The binder covers a surface of the GNAT family N-acetyltransferase from Dietzia cinnamea where a glycine-rich loop runs into the start of a helix. Beside it lies a patch of histidine, leucine and isoleucine, and a neighboring helix presents an arginine and a tryptophan. The structures and binding outcomes described here are all computed, not measured.

Target sequence: PAGGGVTALPPRGGHVFVAEQDCPYAEIDDVDADPGTTHLLARGSGGELVATLRVFADDAADGLMHVGRVCTAPSWRGRGIAADLIRRALELCGDRPVEIGAQAHLERWYEQFGFVRCGQDYIDGRIPHLPMRRDLLG

The starting minibinder, 83 residues in three helices: NKPFNPKEEFEEIMKWITMVEKMMAAFPEDEELSEKAENFINKAYNVMGDAAPIPSEEEMEKFMKKLEKMLEEVEKLAKKLQQ

Co-folded model of the target and the binder:
């Protein structure tokens, strides 16, 4: 497929993507500020930023990883770039368990990567979400 | 401004995926149906996965029309195979 690559970058990568691509994630939070957070960026064939997500370790549960804040630029949607980024994030996590806060209507979408519901639905930004967990060794 | 909420569209896409999976399962040896069904399912999942953050109404309408056209092709083939 044409375009799209994934690069692991320092913690400010997600903030840069939001500004450059008019991404509607309006709030920068403590996770974005944490130097331990890895931001993955996808670039098109011309070098433009087209998608991002973030990966970070859980505060308390040793070995547990989190993935979130998936954002794809409008002109690049429908191409499967989010799936490519998720696969790369899971490669970075290795065998460690991974949790994601999924928008509720994407539950079946995330199941293709081995995620399953691990808790009750909640509201974030007025959108229903659910926690999902992928544990290859469990 | 009032944010667009694609909940209804995503629910419809999931219904379409389920329909296409059933059509494919009904004719498991037909290669053309399997290819078209898989193409539809892959595109549908790509549309949903890349909709983080939420798409504009115009963007979503364009994707829905594309998916509807692909679905019609699958349904037409499945109908022929029932005969």
């Amino acid at each position: 497929p044409a375009g799209g690559g994934v690069t692991a970058l320092p913690p400010r990568g997600g903030h840069v993507f939001v500004a450059e691509q008019d991404c509607p994630y309006a709030e920068i939070d403590d996770v974005d500020a944490d130097p331990g957070t890895t931001h993955l960026l996808a670039r098109g064939s011309g070098g433009e930023l087209v998608a991002t997500l973030r990966v970070f370790a859980d505060d308390a549960a040793d070995g547990l990883m989190h993935v979130g804040r998936v954002c794809t630029a409008p002109s690049w949607r429908g191409r499967g770039i989010a799936a490519d980024l998720i696969r790369r994030a899971l490669e970075l996590c290795g065998d460690r368990p991974v949790e994601i806060g999924a928008q509720a209507h994407l539950e079946r979408w995330y199941e293709q990567f081995g995620f399953v519901r691990c808790g009750q639905d909640y509201i974030d930004g007025r959108i229903p979400h659910l926690p999902m967990r992928r544990d290859l060794l469990g | 401004n009032k944010p667009f909420n694609p909940k209804e569209e995503f629910e419809e896409i999931m219904k379409w995926i389920t329909m296409v999976e059933k059509m494919m399962a009904a004719f498991p040896e037909d290669e053309e149906l399997s290819e078209k069904a898989e193409n539809f399912i892959n595109k549908a999942y790509n549309v949903m996965g890349d909709a983080a953050p939420i798409p504009s109404e115009e963007e979503m309408e364009k994707f829905m029309k594309k998916l509807e056209k692909m679905l019609e092709e699958v349904e037409k083939l499945a109908k022929k195979l029932q005969q």

At the outset, the binder's D50 hydrogen-bonds to the target backbone from G78 through A82, its E59 forms a salt bridge with target R77, and its F10 rests against target H105 and L106. Every edit is to the binder, and each mutant is built from and compared with the baseline, the best design so far.

## Mutant 1: M14N, Y45K

When M14N and Y45K enter the starting design, predicted binding weakens. On the binder's first helix, M14 lies against target R108. On its second, Y45 leans on target W109 and hydrogen-bonds to it through the backbone. The more polar replacements may give up useful packing, but the mutant has no reliable pose to confirm this.

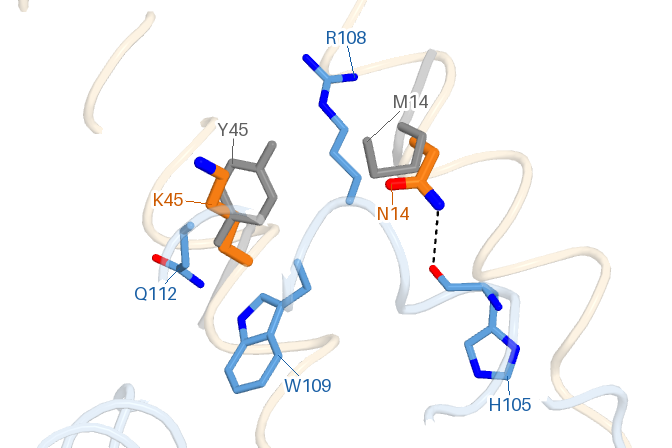
Y45K and M14N near target H105, R108, W109 and Q112, with old side chains gray, new ones orange and target residues blue. Each close-up shows one of several predicted models, with close polar atoms joined by dashes; the description keeps to bonds found in a majority of the models.

## Mutant 2: N5W, T18D

With N5W and T18D, the binder is predicted to bind less readily. Neither N5, in its opening loop, nor T18, on its first helix, holds a steady target contact beforehand. The mutant cannot be placed with confidence, so the loss goes unexplained and the starting design stays.

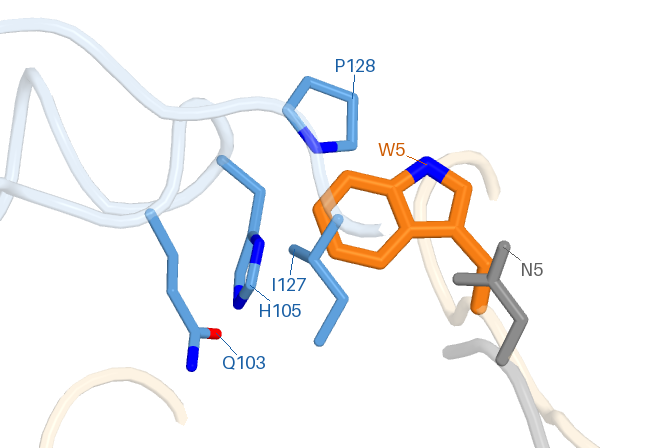
N5W beside target Q103, H105, I127 and P128.

## Mutant 3: M14N, T18D, Y45K

The mutant combining M14N, T18D and Y45K is modelled as an improved binder. Its N14 still meets target R108, while K45 keeps the backbone hydrogen bond to target W109 without the tyrosine's packing. D18 adds a salt bridge to target R108.

Only T18D separates this design from mutant 1, which points to that charge pair as the gain. Context matters, though, since T18D alongside N5W loses ground. All three edits carry forward.

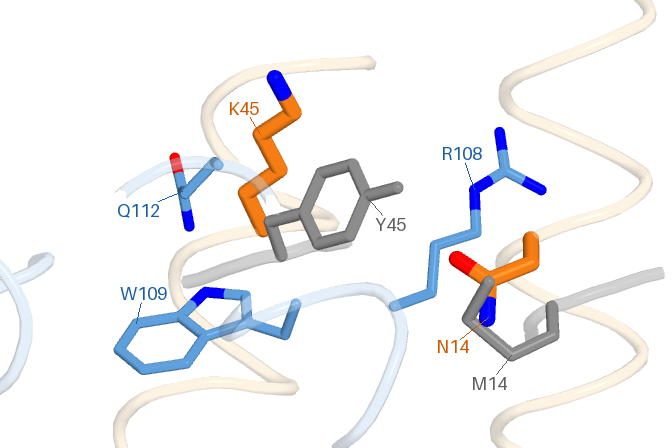
Y45K and M14N with target R108, W109 and Q112.

## Mutant 4: F10K, D18T, K45Y

Owing to F10K, D18T and K45Y, the predicted interaction is severely undermined. The two reversions remove the salt bridge to target R108 and restore tyrosine beside target W109, while F10K puts a charge where a ring covered target H105 and L106. No dependable pose emerges, but losing both first-helix contacts is a plausible cause.

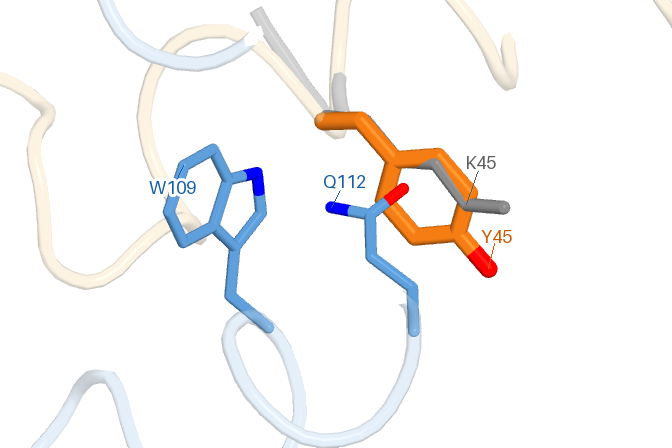
K45Y, laid onto the earlier design's pose, near target W109 and Q112.

## Mutant 5: N5W, S34K, I54N, K66E

The binder bearing N5W, S34K, I54N and K66E is expected to engage the target more tightly than the baseline does. Where N5 only grazed the surface, W5 spreads its broad ring over target H105, I127 and P128 and hydrogen-bonds to that histidine. N54, in the loop after the second helix, gives up the isoleucine's packing on target H105 and I127. Binder positions 34 and 66 make no lasting contact.

The tryptophan may be taking over a patch the isoleucine vacates, which would fit mutant 2, where the two coexist. No edit is isolated here, and all four are kept.

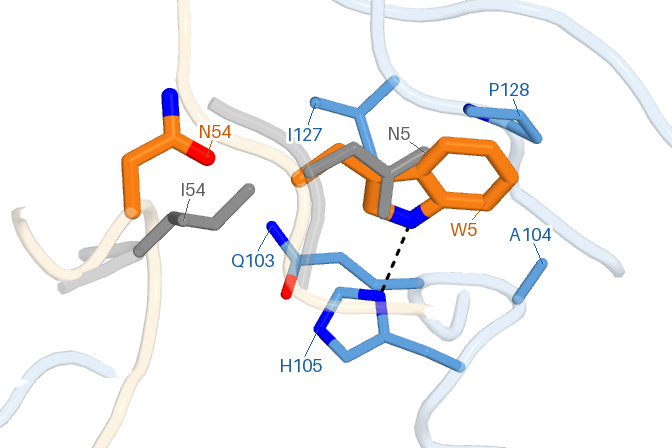
I54N and N5W around target Q103, H105, I127 and P128.

## Mutant 6: F10L, N14T, P55A

Introducing F10L, N14T and P55A greatly weakens predicted binding. Each new residue keeps its predecessor's partners: L10 meets target H105 and L106, T14 meets target R108, and A55 skims target R77. Elsewhere, despite some new packing, hydrogen bonds vanish between W5 and target H105 and between the D50 backbone and target R77. A smaller side chain at 10 or a looser loop may shift how the binder sits.

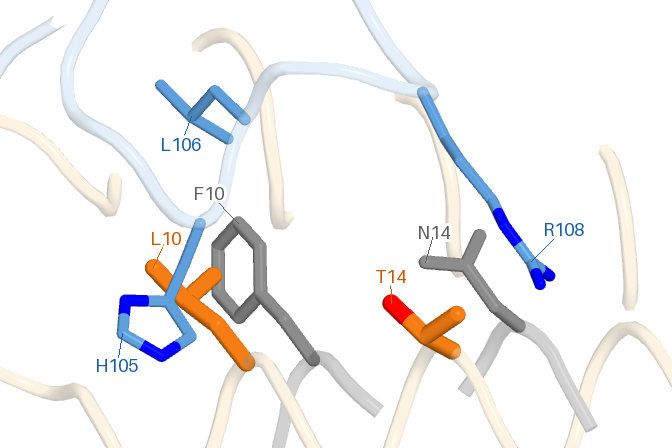
F10L and N14T against target H105, L106 and R108.

## Mutant 7: W5N, K7E, K45Y

Given W5N, K7E and K45Y, the binder is predicted to bind about as before. N5 loses the tryptophan's hold, and E7, like K7, only brushes target H105. Y45, however, adds packing against target R108, W109 and Q112. Gain and loss may cancel, and the baseline stays.

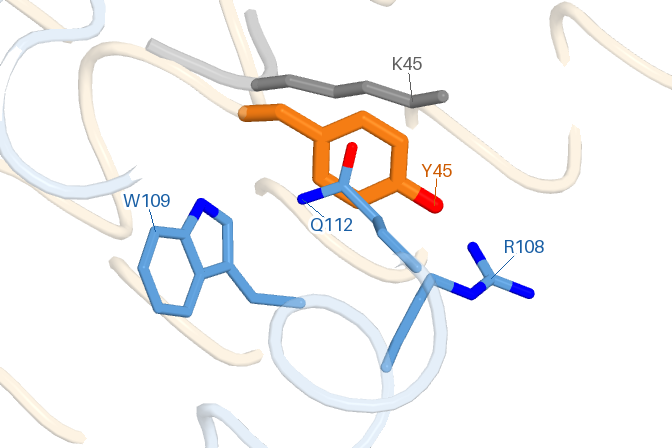
K45Y alongside target R108, W109 and Q112.

## Mutant 8: N46E, G49R, A52F, N54Q

The N46E, G49R, A52F and N54Q mutant is computed to be a badly compromised binder. In the baseline, N46 lies along target G78, R79 and G80, while G49, A52 and N54 touch the target only lightly. With G49 near target A82 and A52 near target V70, bulky replacements may not fit, though there is no trustworthy pose to check.

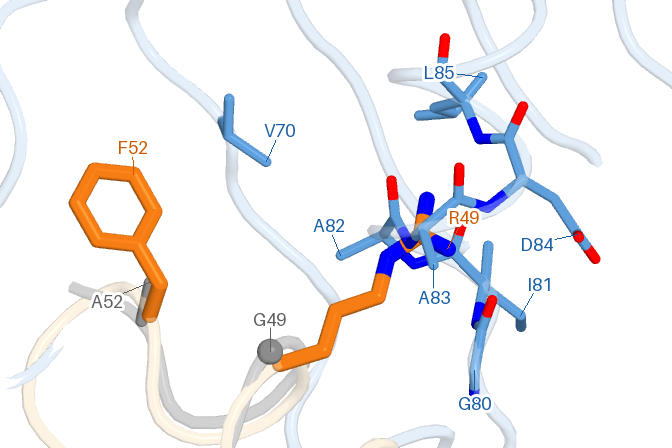
A52F and G49R, overlaid on the earlier design's pose, with target V70 and G80 through L85.

## Mutant 9: K43S, K45R, N46D, D50Q

K43S, K45R, N46D and D50Q together sharply undermine the modelled interaction. The binder's K43, N46 and D50 all engage the target loop around G78, and its K45 backbone bonds to target W109. Aspartate suits this loop because backbone NH groups at the start of a helix welcome a negative charge. Longer, neutral glutamine probably fits poorly, but the pose is uncertain and the other edits may contribute.

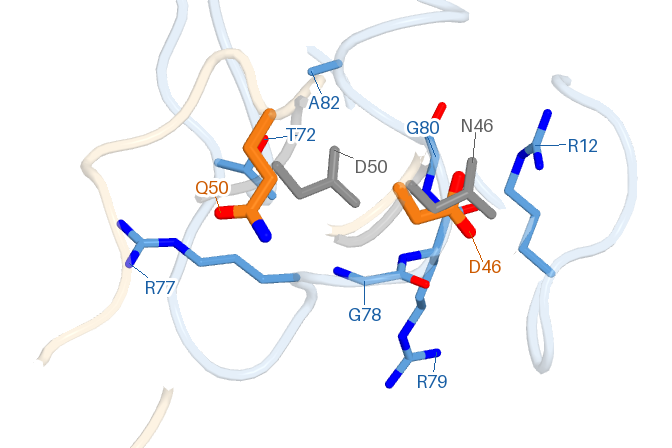
D50Q and N46D, placed on the earlier design's pose, near target T72, R77 through G80 and A82.

## Mutant 10: A51M, P53G

Carrying A51M and P53G, the binder is predicted to hold the target more tightly than the baseline does. M51, ending the second helix, only grazes target R77 and Q103. G53 loses the proline's contact with target C71 but keeps its backbone hydrogen bond to target Q103, and A52 now settles against target V70. A more flexible loop may allow that closer fit. Both edits join the baseline.

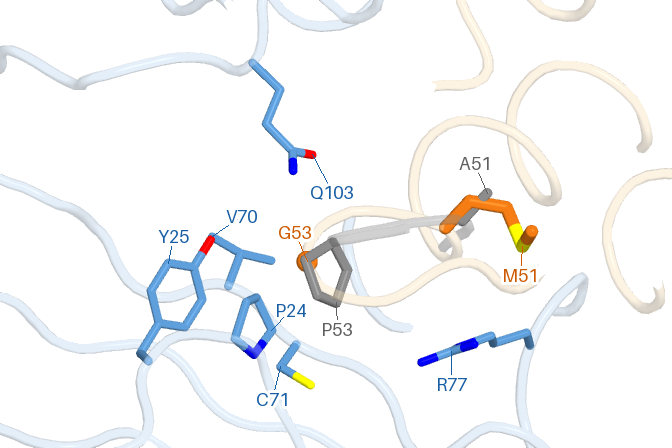
P53G and A51M among target V70, C71, R77 and Q103.

## Mutant 11: D18S, E59K

When D18S and E59K are introduced, predicted binding falls steeply. In the baseline, D18 pairs with target R108, and E59, on the third helix, with target R77. Serine removes one negative charge and lysine reverses the other, likely inviting repulsion. The mutant finds no convincing pose.

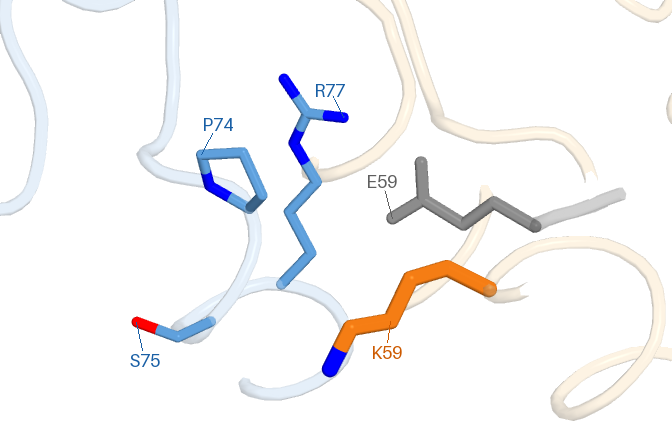
E59K near target P74, S75 and R77.

## Mutant 12: K43Q, N54Y

With K43Q and N54Y, the binder is expected to bind far less readily. Q43 preserves the hydrogen bond to the backbone of target G78, and Y54 reaches target P24 and I127, where N54 had no stable contact. But the binder's P3 loses target R126 and I127, and its D50 loses packing against target G78. The tyrosine may be displacing better contacts.

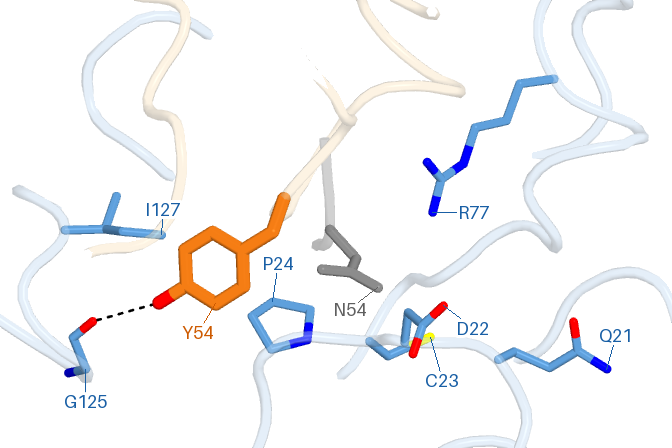
N54Y with target P24, R77, G125 and I127.

## Mutant 13: K45R, D50L, E59P, F63Y

The K45R, D50L, E59P and F63Y mutant is modelled as a much poorer binder, with no reliable placement. Leucine cannot reproduce the side-chain hydrogen bonds of D50, and proline removes the salt bridge to target R77 and may distort the third helix. These seem likelier causes than the milder swaps at K45, beside target W109, and F63, against target R77 and G78.

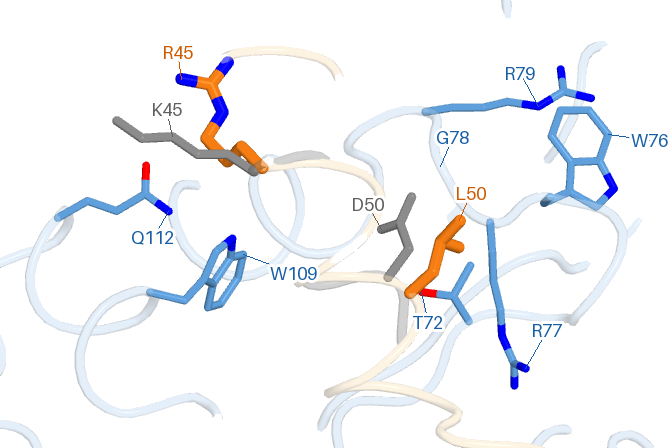
D50L and K45R, superimposed on the earlier design's pose, near target T72, R77, G78 and W109.

## Mutant 14: P3D, F10I, D50G

As a result of P3D, F10I and D50G, the computed interaction suffers heavily. The baseline's P3 rests on target R126 and I127, and its F10 on target H105 and L106. Both are altered, and glycine removes the side chain that grips the target's glycine-rich loop. Without a credible pose or separate edits, the blame cannot be divided.

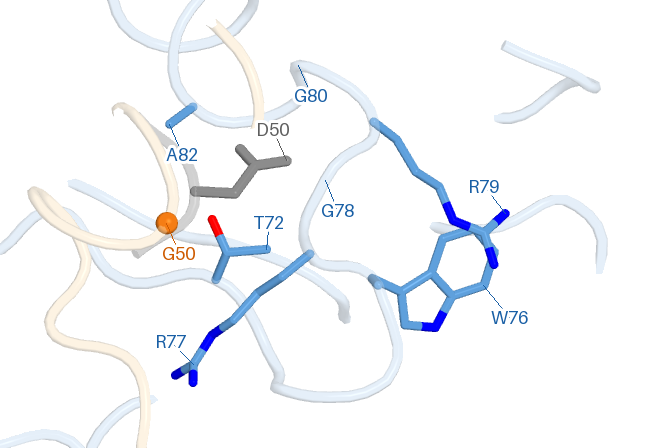
D50G, set onto the earlier design's pose, beside target T72, R77 through G80 and A82.

## Mutant 15: W5N, A52W, G53Q

The binder bearing W5N, A52W and G53Q is predicted to engage far less tightly than the baseline. N5 only brushes target H105 and I127, which the tryptophan covered. W52 meets target L106 instead of V70, and Q53 trades the backbone hydrogen bond to target Q103 for packing against target P24 and C71. Mutant 7 tolerates W5N, so the bulkier loop is suspect, although Y45 may compensate there.

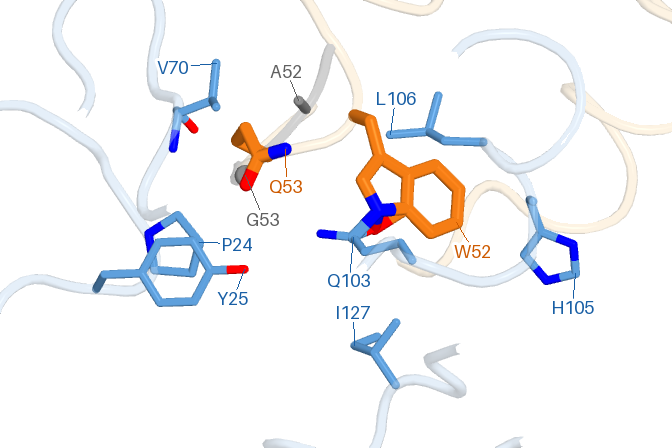
A52W and G53Q among target P24, V70, Q103 and L106.

## Mutant 16: E38K, E61K, Q82K

Adding E38K, E61K and Q82K improves predicted binding. These positions on the binder's second and third helices have no steady target contact before or after, so contacts do not explain the gain. The shift toward positive charge might act at a distance or on the binder's own fold. All three edits are kept.

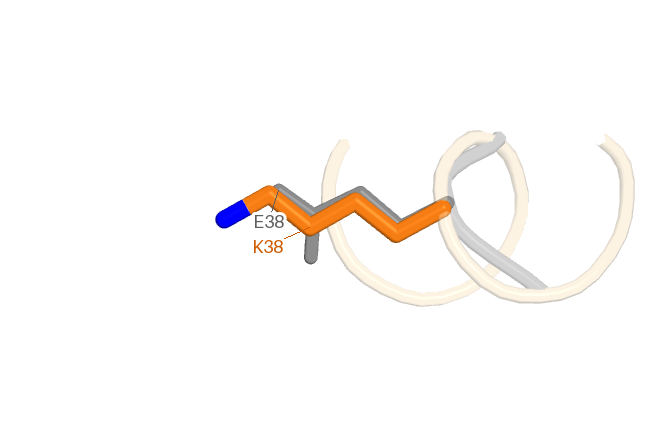
E38K, with no target residue close enough to draw.

## What the target wants

Mutant 16 is the best design overall, with a confidently modelled interface and far better predicted binding than the start. It carries N5W, M14N, T18D, S34K, E38K, Y45K, A51M, P53G, I54N, E61K, K66E and Q82K.

Final sequence: NKPFWPKEEFEEINKWIDMVEKMMAAFPEDEELKEKAKNFINKAKNVMGDMAGNPSEEEMKKFMKELEKMLEEVEKLAKKLKQ

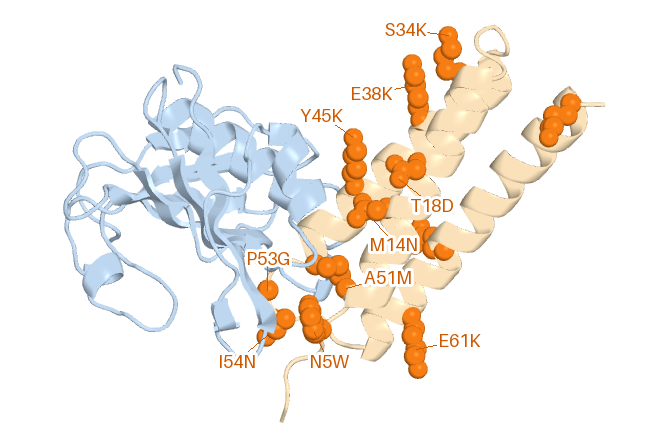
The final complex, with the target pale blue, the binder pale orange and side chains that differ from the start as orange spheres.

The predictions favor acidic anchors on the binder: D50 against the target backbone from G78 to A82, D18 opposite target R108, and E59 opposite target R77. The binder's K43, N46 and F63 support the hold on the glycine-rich loop. Its aromatic W5 and F10, helped by P3, cover the target patch of H105, L106, I127 and P128. At binder position 45, either lysine or tyrosine keeps the backbone bond to target W109.

They also favor small residues at binder positions 49, 52 and 53, with A52 against target V70 and the G53 backbone bonded to target Q103. Because the edits come in groups, these preferences remain inferences. The predictions argue against removing the acidic anchors, replacing F10, or crowding binder positions 49 and 52 through 54 with bulky side chains.